Shaping a minibinder for a tetratricopeptide repeat protein

A tryptophan offers its broad aromatic ring to anything approaching this site on a tetratricopeptide repeat protein from Actinomycetes. It shares the mostly helical surface with a tyrosine, a histidine, aliphatic side chains and plenty of acidic ones.

The target, possibly a single domain of the full protein: MMAEDLTRIYDRATFLFDNKEFVKAAELFAQLAQEEPDHLEVRMWLARAYYHSAQLGRAEEVLEAVVDRWPSEAYAHLLLARTLQRAGRADEGRQHLKIAEAMGLTE

The starting minibinder, 72 residues long: MTEIEKLTDEFVAGLSKSKVLDVASARRDSPEAFDRALEAHANRVIKKNGIEPTPENKKEIEKRLKKIFGPQ

Modelled complex:
Amino acid sequence: MMAEDLTRIYDRATFLFDNKEFVKAAELFAQLAQEEPDHLEVRMWLARAYYHSAQLGRAEEVLEAVVDRWPSEAYAHLLLARTLQRAGRADEGRQHLKIAEAMGLTE
Amino acid sequence: MTEIEKLTDEFVAGLSKSKVLDVASARRDSPEAFDRALEAHANRVIKKNGIEPTPENKKEIEKRLKKIFGPQ
Repeated sequence: MMAEDLTRIYDRATFLFDNKEFVKAAELFAQLAQEEPDHLEVRMWLARAYYHSAQLGRAEEVLEAVVDRWPSEAYAHLLLARTLQRAGRADEGRQHLKIAEAMGLTE
Repeated sequence: MTEIEKLTDEFVAGLSKSKVLDVASARRDSPEAFDRALEAHANRVIKKNGIEPTPENKKEIEKRLKKIFGPQ
């Protein structure tokens, strides 16, 4: 995929996200994540889009991979804890919430 | 197409997808972040290709990078 195409998809995905079209944004961010699987920011965009569209199982799967790959990424731990909380499984996210708080994030 | 434009295009074609996405992210962040990202890549184009590091050559490279990565 050419640089112009990747940039265009990124711009469209973030535009959709900003306009709260989270399901559509997730589709494009998933495409970008497939093109570059080891890109933290794109994976976080994808997780956020899944979270805000209530695709909590998909958000959890993405975030578990993120914290495994980047264990010092505080926002991934926080969002994973929030995802599990929304899913009625807050106890499973307790350690992740503690990690995020230790790094200076709350709630 | 100038030689600088050709070398710049070849450099961009060789960028990892991760580096391309980082430039798109910088552009979204601010005009200042975008300008810094393009200048860093222009310097890399100059070094990789042995281009004389004149202000004119750097401006031409940055202009080409803005065409590739800028809003259209």

Every verdict on binding here comes from evaluating the interface of a predicted structure, so structures and outcomes alike are computed, not measured.

The binder starts out docked mainly through helix 2. Its Val20, Leu21 and Ala24 supply nonpolar contacts, while its Lys17, Arg27 and Arg28 form salt bridges with the target's Glu35, Asp11 and Asp18, respectively. Each design is built from, and compared with, the best so far, called the reference.

What does K17L/S25D/R27F do to the starting binder?

Result: It ranks far worse, with no reliable placement on the target. These helix 2 changes remove the charges paired with target Glu35 and Asp11, and put an acid where serine hydrogen bonds to target Glu41. Lost attraction and new repulsion are plausible causes.

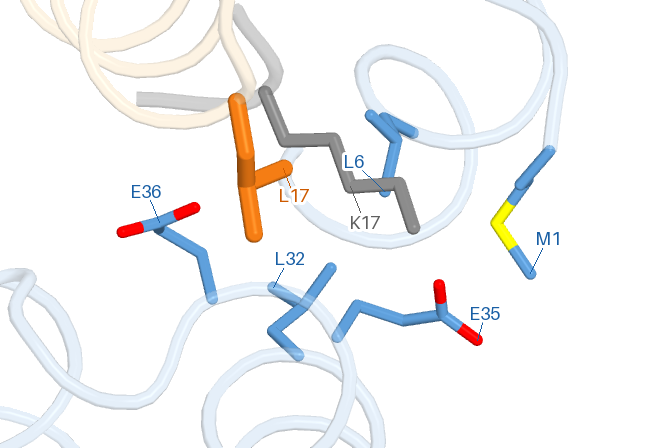
K17L overlaid on the reference pose, with the old side chain gray, the new one orange and target residues, including Leu6, Glu35 and Glu36, blue. The close-ups each come from a single predicted structure, whose polar contacts are dashed; only those that persist from model to model count as bonds in the text.

How does S18N/R27F/F69H fare?

Result: Predicted binding is greatly reduced, and the pose is uncertain. In the reference, binder Ser18 rests against target Glu36, and Phe69 on binder helix 4 against target Ala3. Phenylalanine at 27 again cannot pair with target Asp11, a suspect but not an isolated cause.

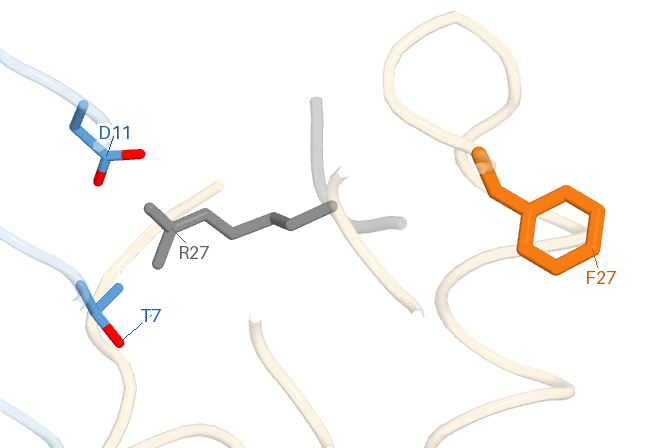
R27F overlaid on the reference pose, beside target Thr7 and Asp11.

What happens with L21K/F69L?

Result: This design ranks far worse and has no convincing docked position. Binder Leu21 normally nestles among target Tyr10, Leu32, Glu36 and His39. A charge may be costly in that partly nonpolar spot, though the smaller side chain at 69 could also matter.

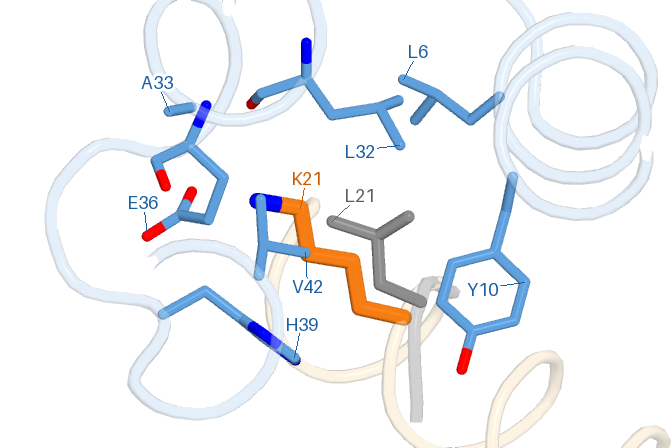
L21K overlaid on the reference pose, among target Tyr10, Leu32, Glu36 and His39.

Where does R28M/I68H land?

Result: It ranks far worse, without a trustworthy pose. Binder Arg28 lies along target Tyr10, Thr14 and Trp45 while pairing with Asp18. Methionine can mimic its greasy stem but not its charged tip, which may be the problem. Ile68, on binder helix 4, only grazes target Glu4.

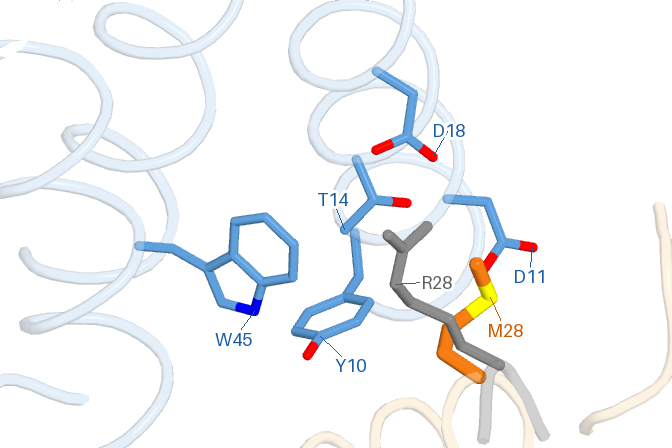
R28M with target Tyr10, Thr14, Asp18 and Trp45.

What about V12Y/D22Y/R28Q?

Result: Predicted binding is sharply reduced, and no dependable complex emerges. The binder gives up the aspartate that hydrogen bonds to target His39 and the charge facing target Asp18. Its helix 1 also gains bulk where Val12 brushes target Ala3. Any of these could contribute.

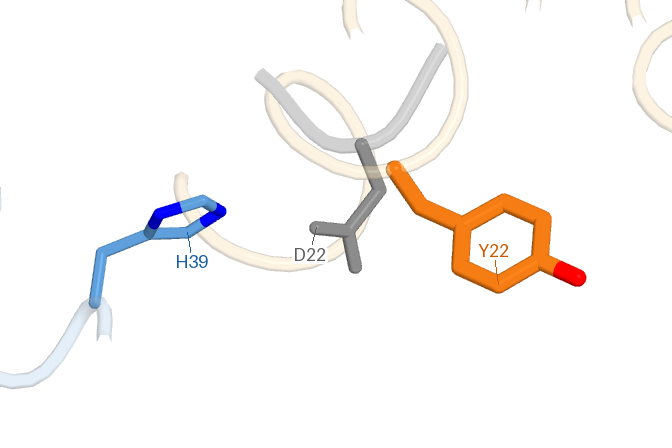
D22Y overlaid on the reference pose, next to target His39.

How does K17A/A24L/R28H compare?

Result: Predicted binding is essentially unchanged. Binder Ala17 touches target Glu36 instead of Leu6 and Glu35, binder Leu24 keeps alanine's contacts with target Thr7 and Tyr10, and binder His28 still lies against target Tyr10, Thr14 and Trp45. The salt bridges at 17 and 28 are gone, so they appear either dispensable or compensated. The starting binder remains the reference.

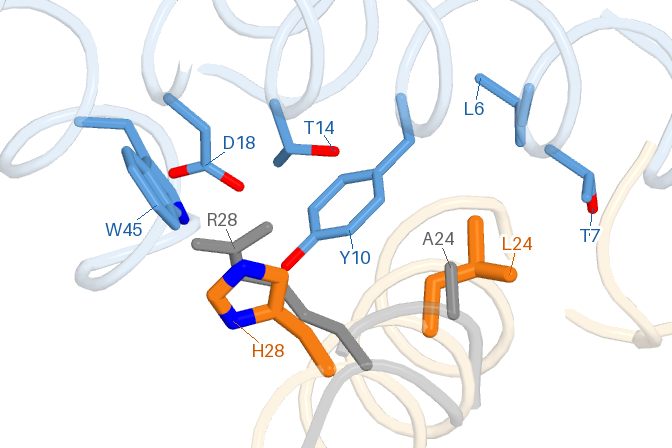
R28H and A24L with target Thr7, Tyr10, Thr14 and Trp45.

What comes of K17V/A24L/K63D?

Result: It ranks better and becomes the reference. Binder Val17 loses the salt bridge but fits against target Leu6, Glu35 and Glu36, while binder Leu24 presents a larger nonpolar surface to target Thr7 and Tyr10. Elsewhere, binder Leu21 trades target Tyr10 for Val42, and the binder's terminal Gln72 reaches target Thr7 and Asp11. Snugger packing is a reasonable explanation, since position 63 on helix 4 makes no lasting contact, but the changes share the credit.

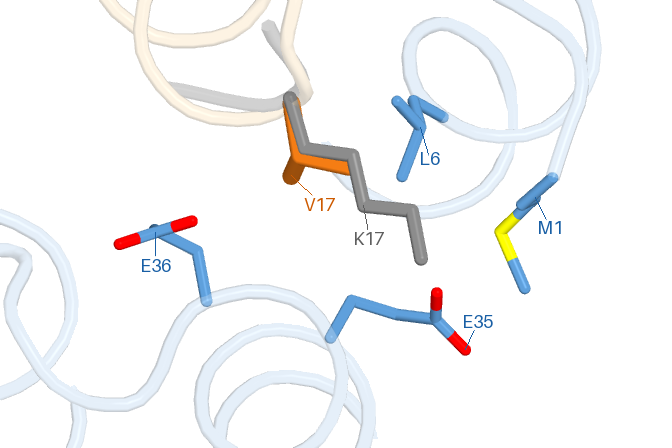
K17V with target Leu6, Glu35 and Glu36.

What is the effect of R27K/Q72A?

Result: The ranking hardly moves, so neither change is kept. Binder Lys27 preserves the salt bridge to target Asp11, suggesting that either positive side chain serves. Alanine at the binder's tail loses glutamine's contacts with target Thr7 and Arg8 and its backbone hydrogen bond to Asp11, apparently at little cost.

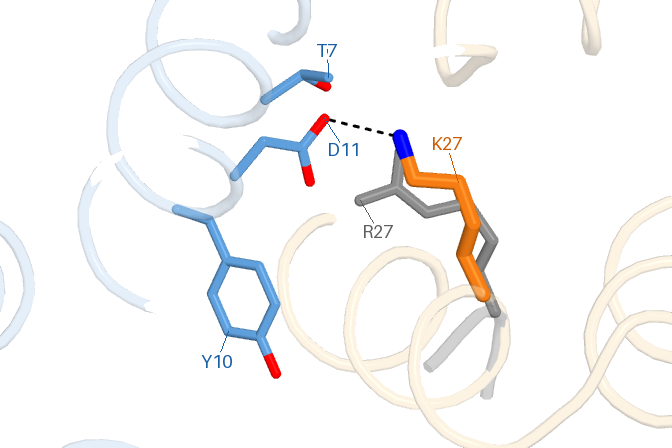
R27K with target Thr7, Tyr10 and Asp11.

How does S18Q/R27I turn out?

Result: Predicted binding is greatly reduced, leaving the binder's placement unresolved. Isoleucine cannot form the salt bridge to target Asp11 that arginine and lysine make, which fits a need for positive charge at 27. The longer glutamine beside target Glu36 may add to the trouble.

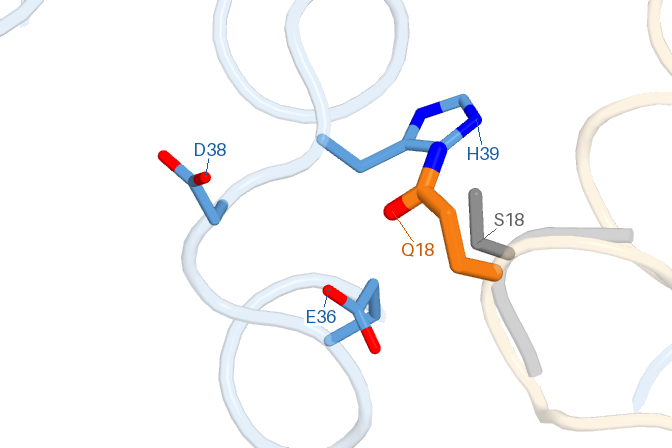
S18Q overlaid on the reference pose, near target Glu36, Asp38 and His39.

What follows from S18N/V20F/L21Y?

Result: The design ranks far worse. Binder Phe20 keeps valine's partners, target Ala3 and Leu6, but binder Tyr21 leaves target Leu32 and His39 for Tyr10 and Glu41. Binder Asn18 shifts from target Glu36 to His39 and the Leu40 backbone, and binder Asp22 loses its hydrogen bond. The larger rings seem to push helix 2 out of its seat.

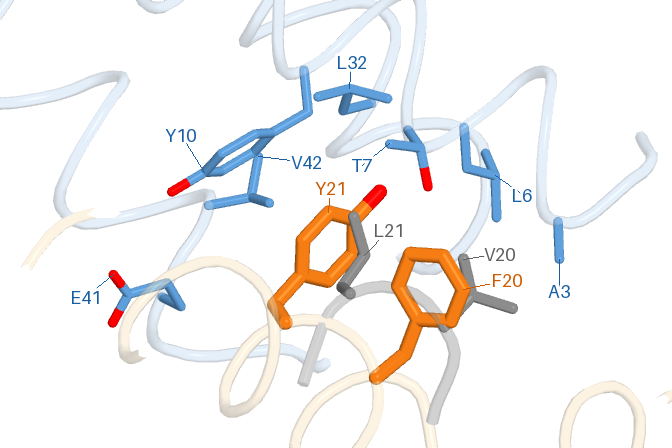
L21Y and V20F with target Ala3, Leu6, Tyr10, Glu41 and Val42.

And R27K/R28H?

Result: Predicted binding is improved, making this the new reference. Binder Lys27 holds the salt bridge to target Asp11. Binder His28 stays against target Thr14 and Trp45 and replaces arginine's salt bridge to Asp18 with a hydrogen bond, while binder Leu24 gains target Leu6. A compact polar ring may suit a spot between a tryptophan and an acid, although neither change is tested alone.

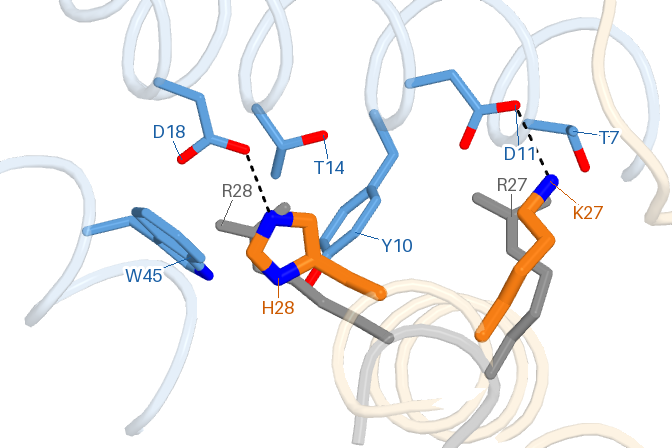
R28H and R27K with target Asp11, Thr14, Asp18 and Trp45.

What does F34Y/R36Q/K58I do?

Result: It ranks better, and all three changes carry forward. Binder positions 34 and 36 on helix 3 and 58 on helix 4 have no persistent contact with the target before or after. The only contact difference is that binder Phe69 leaves target Ala3, which does not explain the gain.

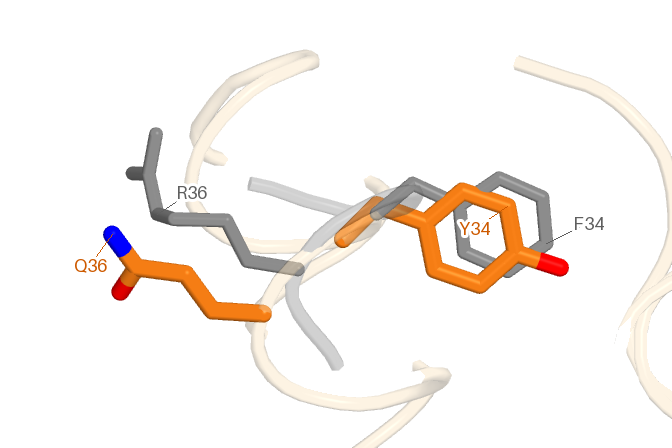
F34Y and R36Q, with no target residue near enough to draw.

Where does V17F/L21T/D29R stand?

Result: It ranks worse. Binder Phe17 reaches target Leu32 and Val42, previously partners of binder Leu21, while the smaller Thr21 meets target Leu6 and Tyr10 and hydrogen bonds to His39. Binder Ser18 and Asp22 lose their contacts. D29R removes a negative charge near target Glu41, but any benefit seems outweighed by the rearrangement.

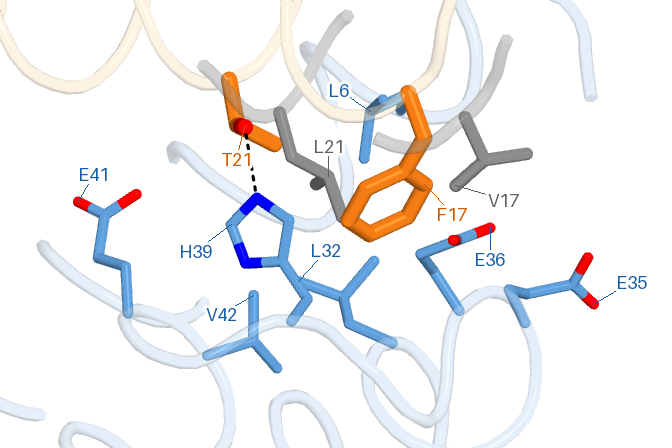
V17F and L21T with target Leu6, Leu32, His39 and Val42.

How does A13E/T54S/K66R fare?

Result: Predicted binding is about the same, and the reference stands. These positions, in the binder's helix 1, a loop and helix 4, do not steadily engage the target with either set of side chains.

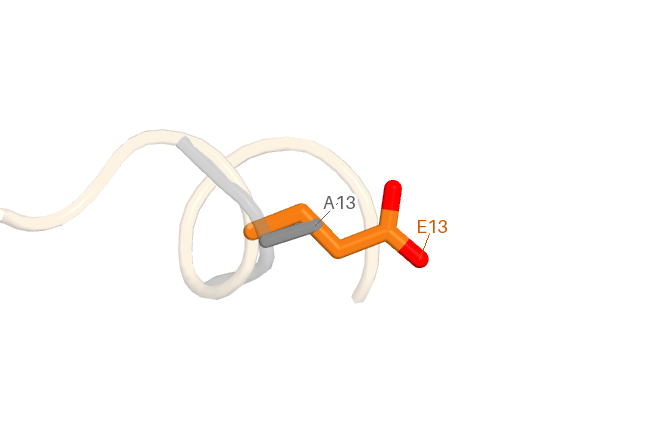
A13E, with no target residue within drawing range.

What happens with T2S/A13E/E39D?

Result: It ranks roughly level with the reference and is not kept. The changes, in the binder's opening loop and helices 1 and 3, make no lasting target contacts. Binder Ile68 slips off target Glu4 without evident penalty.

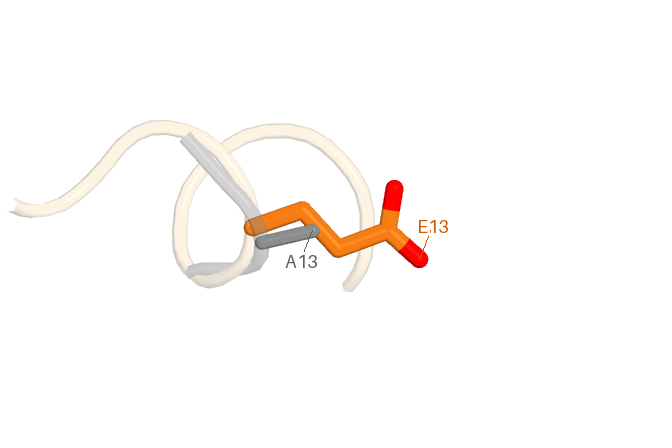
A13E in this design, with no target residue close enough to show.

What comes of V17L/L21A/I68V?

Result: Predicted binding is heavily reduced. Binder Leu17 keeps valine's partners, and binder Val68 exchanges contact with target Glu4 for a backbone hydrogen bond to Thr7. Binder Ala21 still touches target His39 but no longer reaches Leu32 or Val42, so an underfilled hydrophobic patch is the likeliest cause.

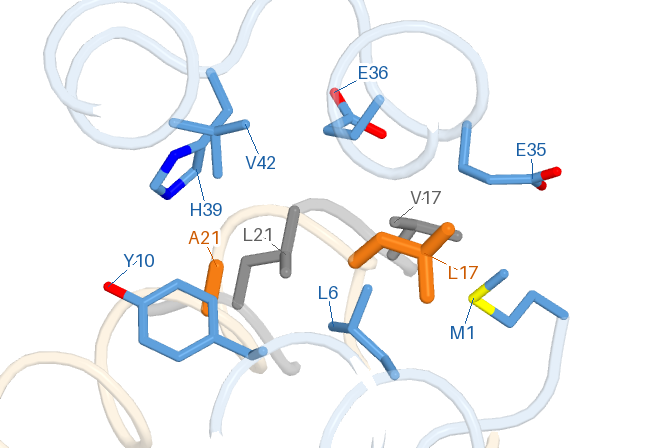
V17L and L21A with target Leu6, Glu35, Glu36, His39 and Val42.

How does S18V/L21K/I68V compare?

Result: It ranks far worse, with no credible docked arrangement. Lysine again replaces binder Leu21, whose nonpolar partners, target Leu32 and Val42, probably suit a charge poorly. The valines replacing the residues that touch target Glu36 and Glu4 may share the blame.

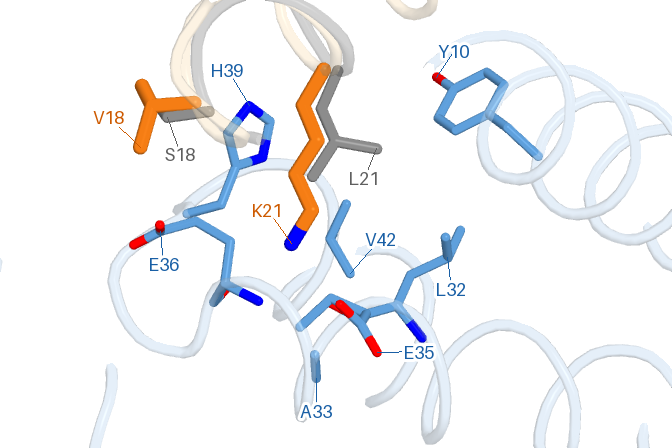
L21K and S18V overlaid on the reference pose, with target Leu32, Glu36, His39 and Val42.

The best design overall is the reference reached with F34Y/R36Q/K58I, which carries K17V/A24L/R27K/R28H/F34Y/R36Q/K58I/K63D in all. It ranks far better than the start, and its interface is predicted with confidence.

Its sequence: MTEIEKLTDEFVAGLSVSKVLDVLSAKHDSPEAYDQALEAHANRVIKKNGIEPTPENIKEIEDRLKKIFGPQ

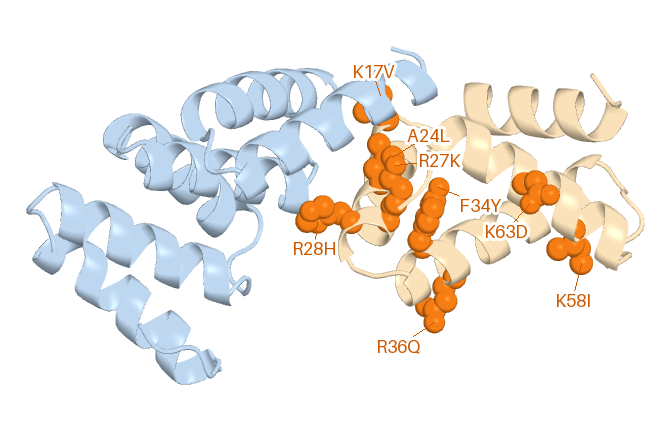
The final complex, with the target pale blue, the binder pale orange and side chains that differ from the start as orange spheres.

For this target, the predictions favor a binder helix with a nonpolar center and polar flanks. At the center is binder Leu21, against target Leu32, His39 and Val42. Valines at binder positions 17 and 20 cover target Leu6, and leucine at 24 extends the patch over target Thr7 and Tyr10. Binder Ser18 rests on target Glu36, while binder Asp22 and Ser25 hydrogen bond to target His39 and Glu41, respectively. Further along, the favored side chains are lysine or arginine at 27, facing target Asp11, and histidine or arginine at 28, lying against target Trp45 within reach of Asp18.

Because the changes come in groups, the warnings are inferences. Every design with lysine, tyrosine, threonine or alanine at binder position 21 ranks worse, as does every one with a nonpolar residue at 27, or methionine or glutamine at 28. Aromatic bulk at 17 or 20 also accompanies reduced predicted binding. The predictions favor keeping the center aliphatic and closely fitted, with charged or hydrogen-bonding partners for the target's acids around it.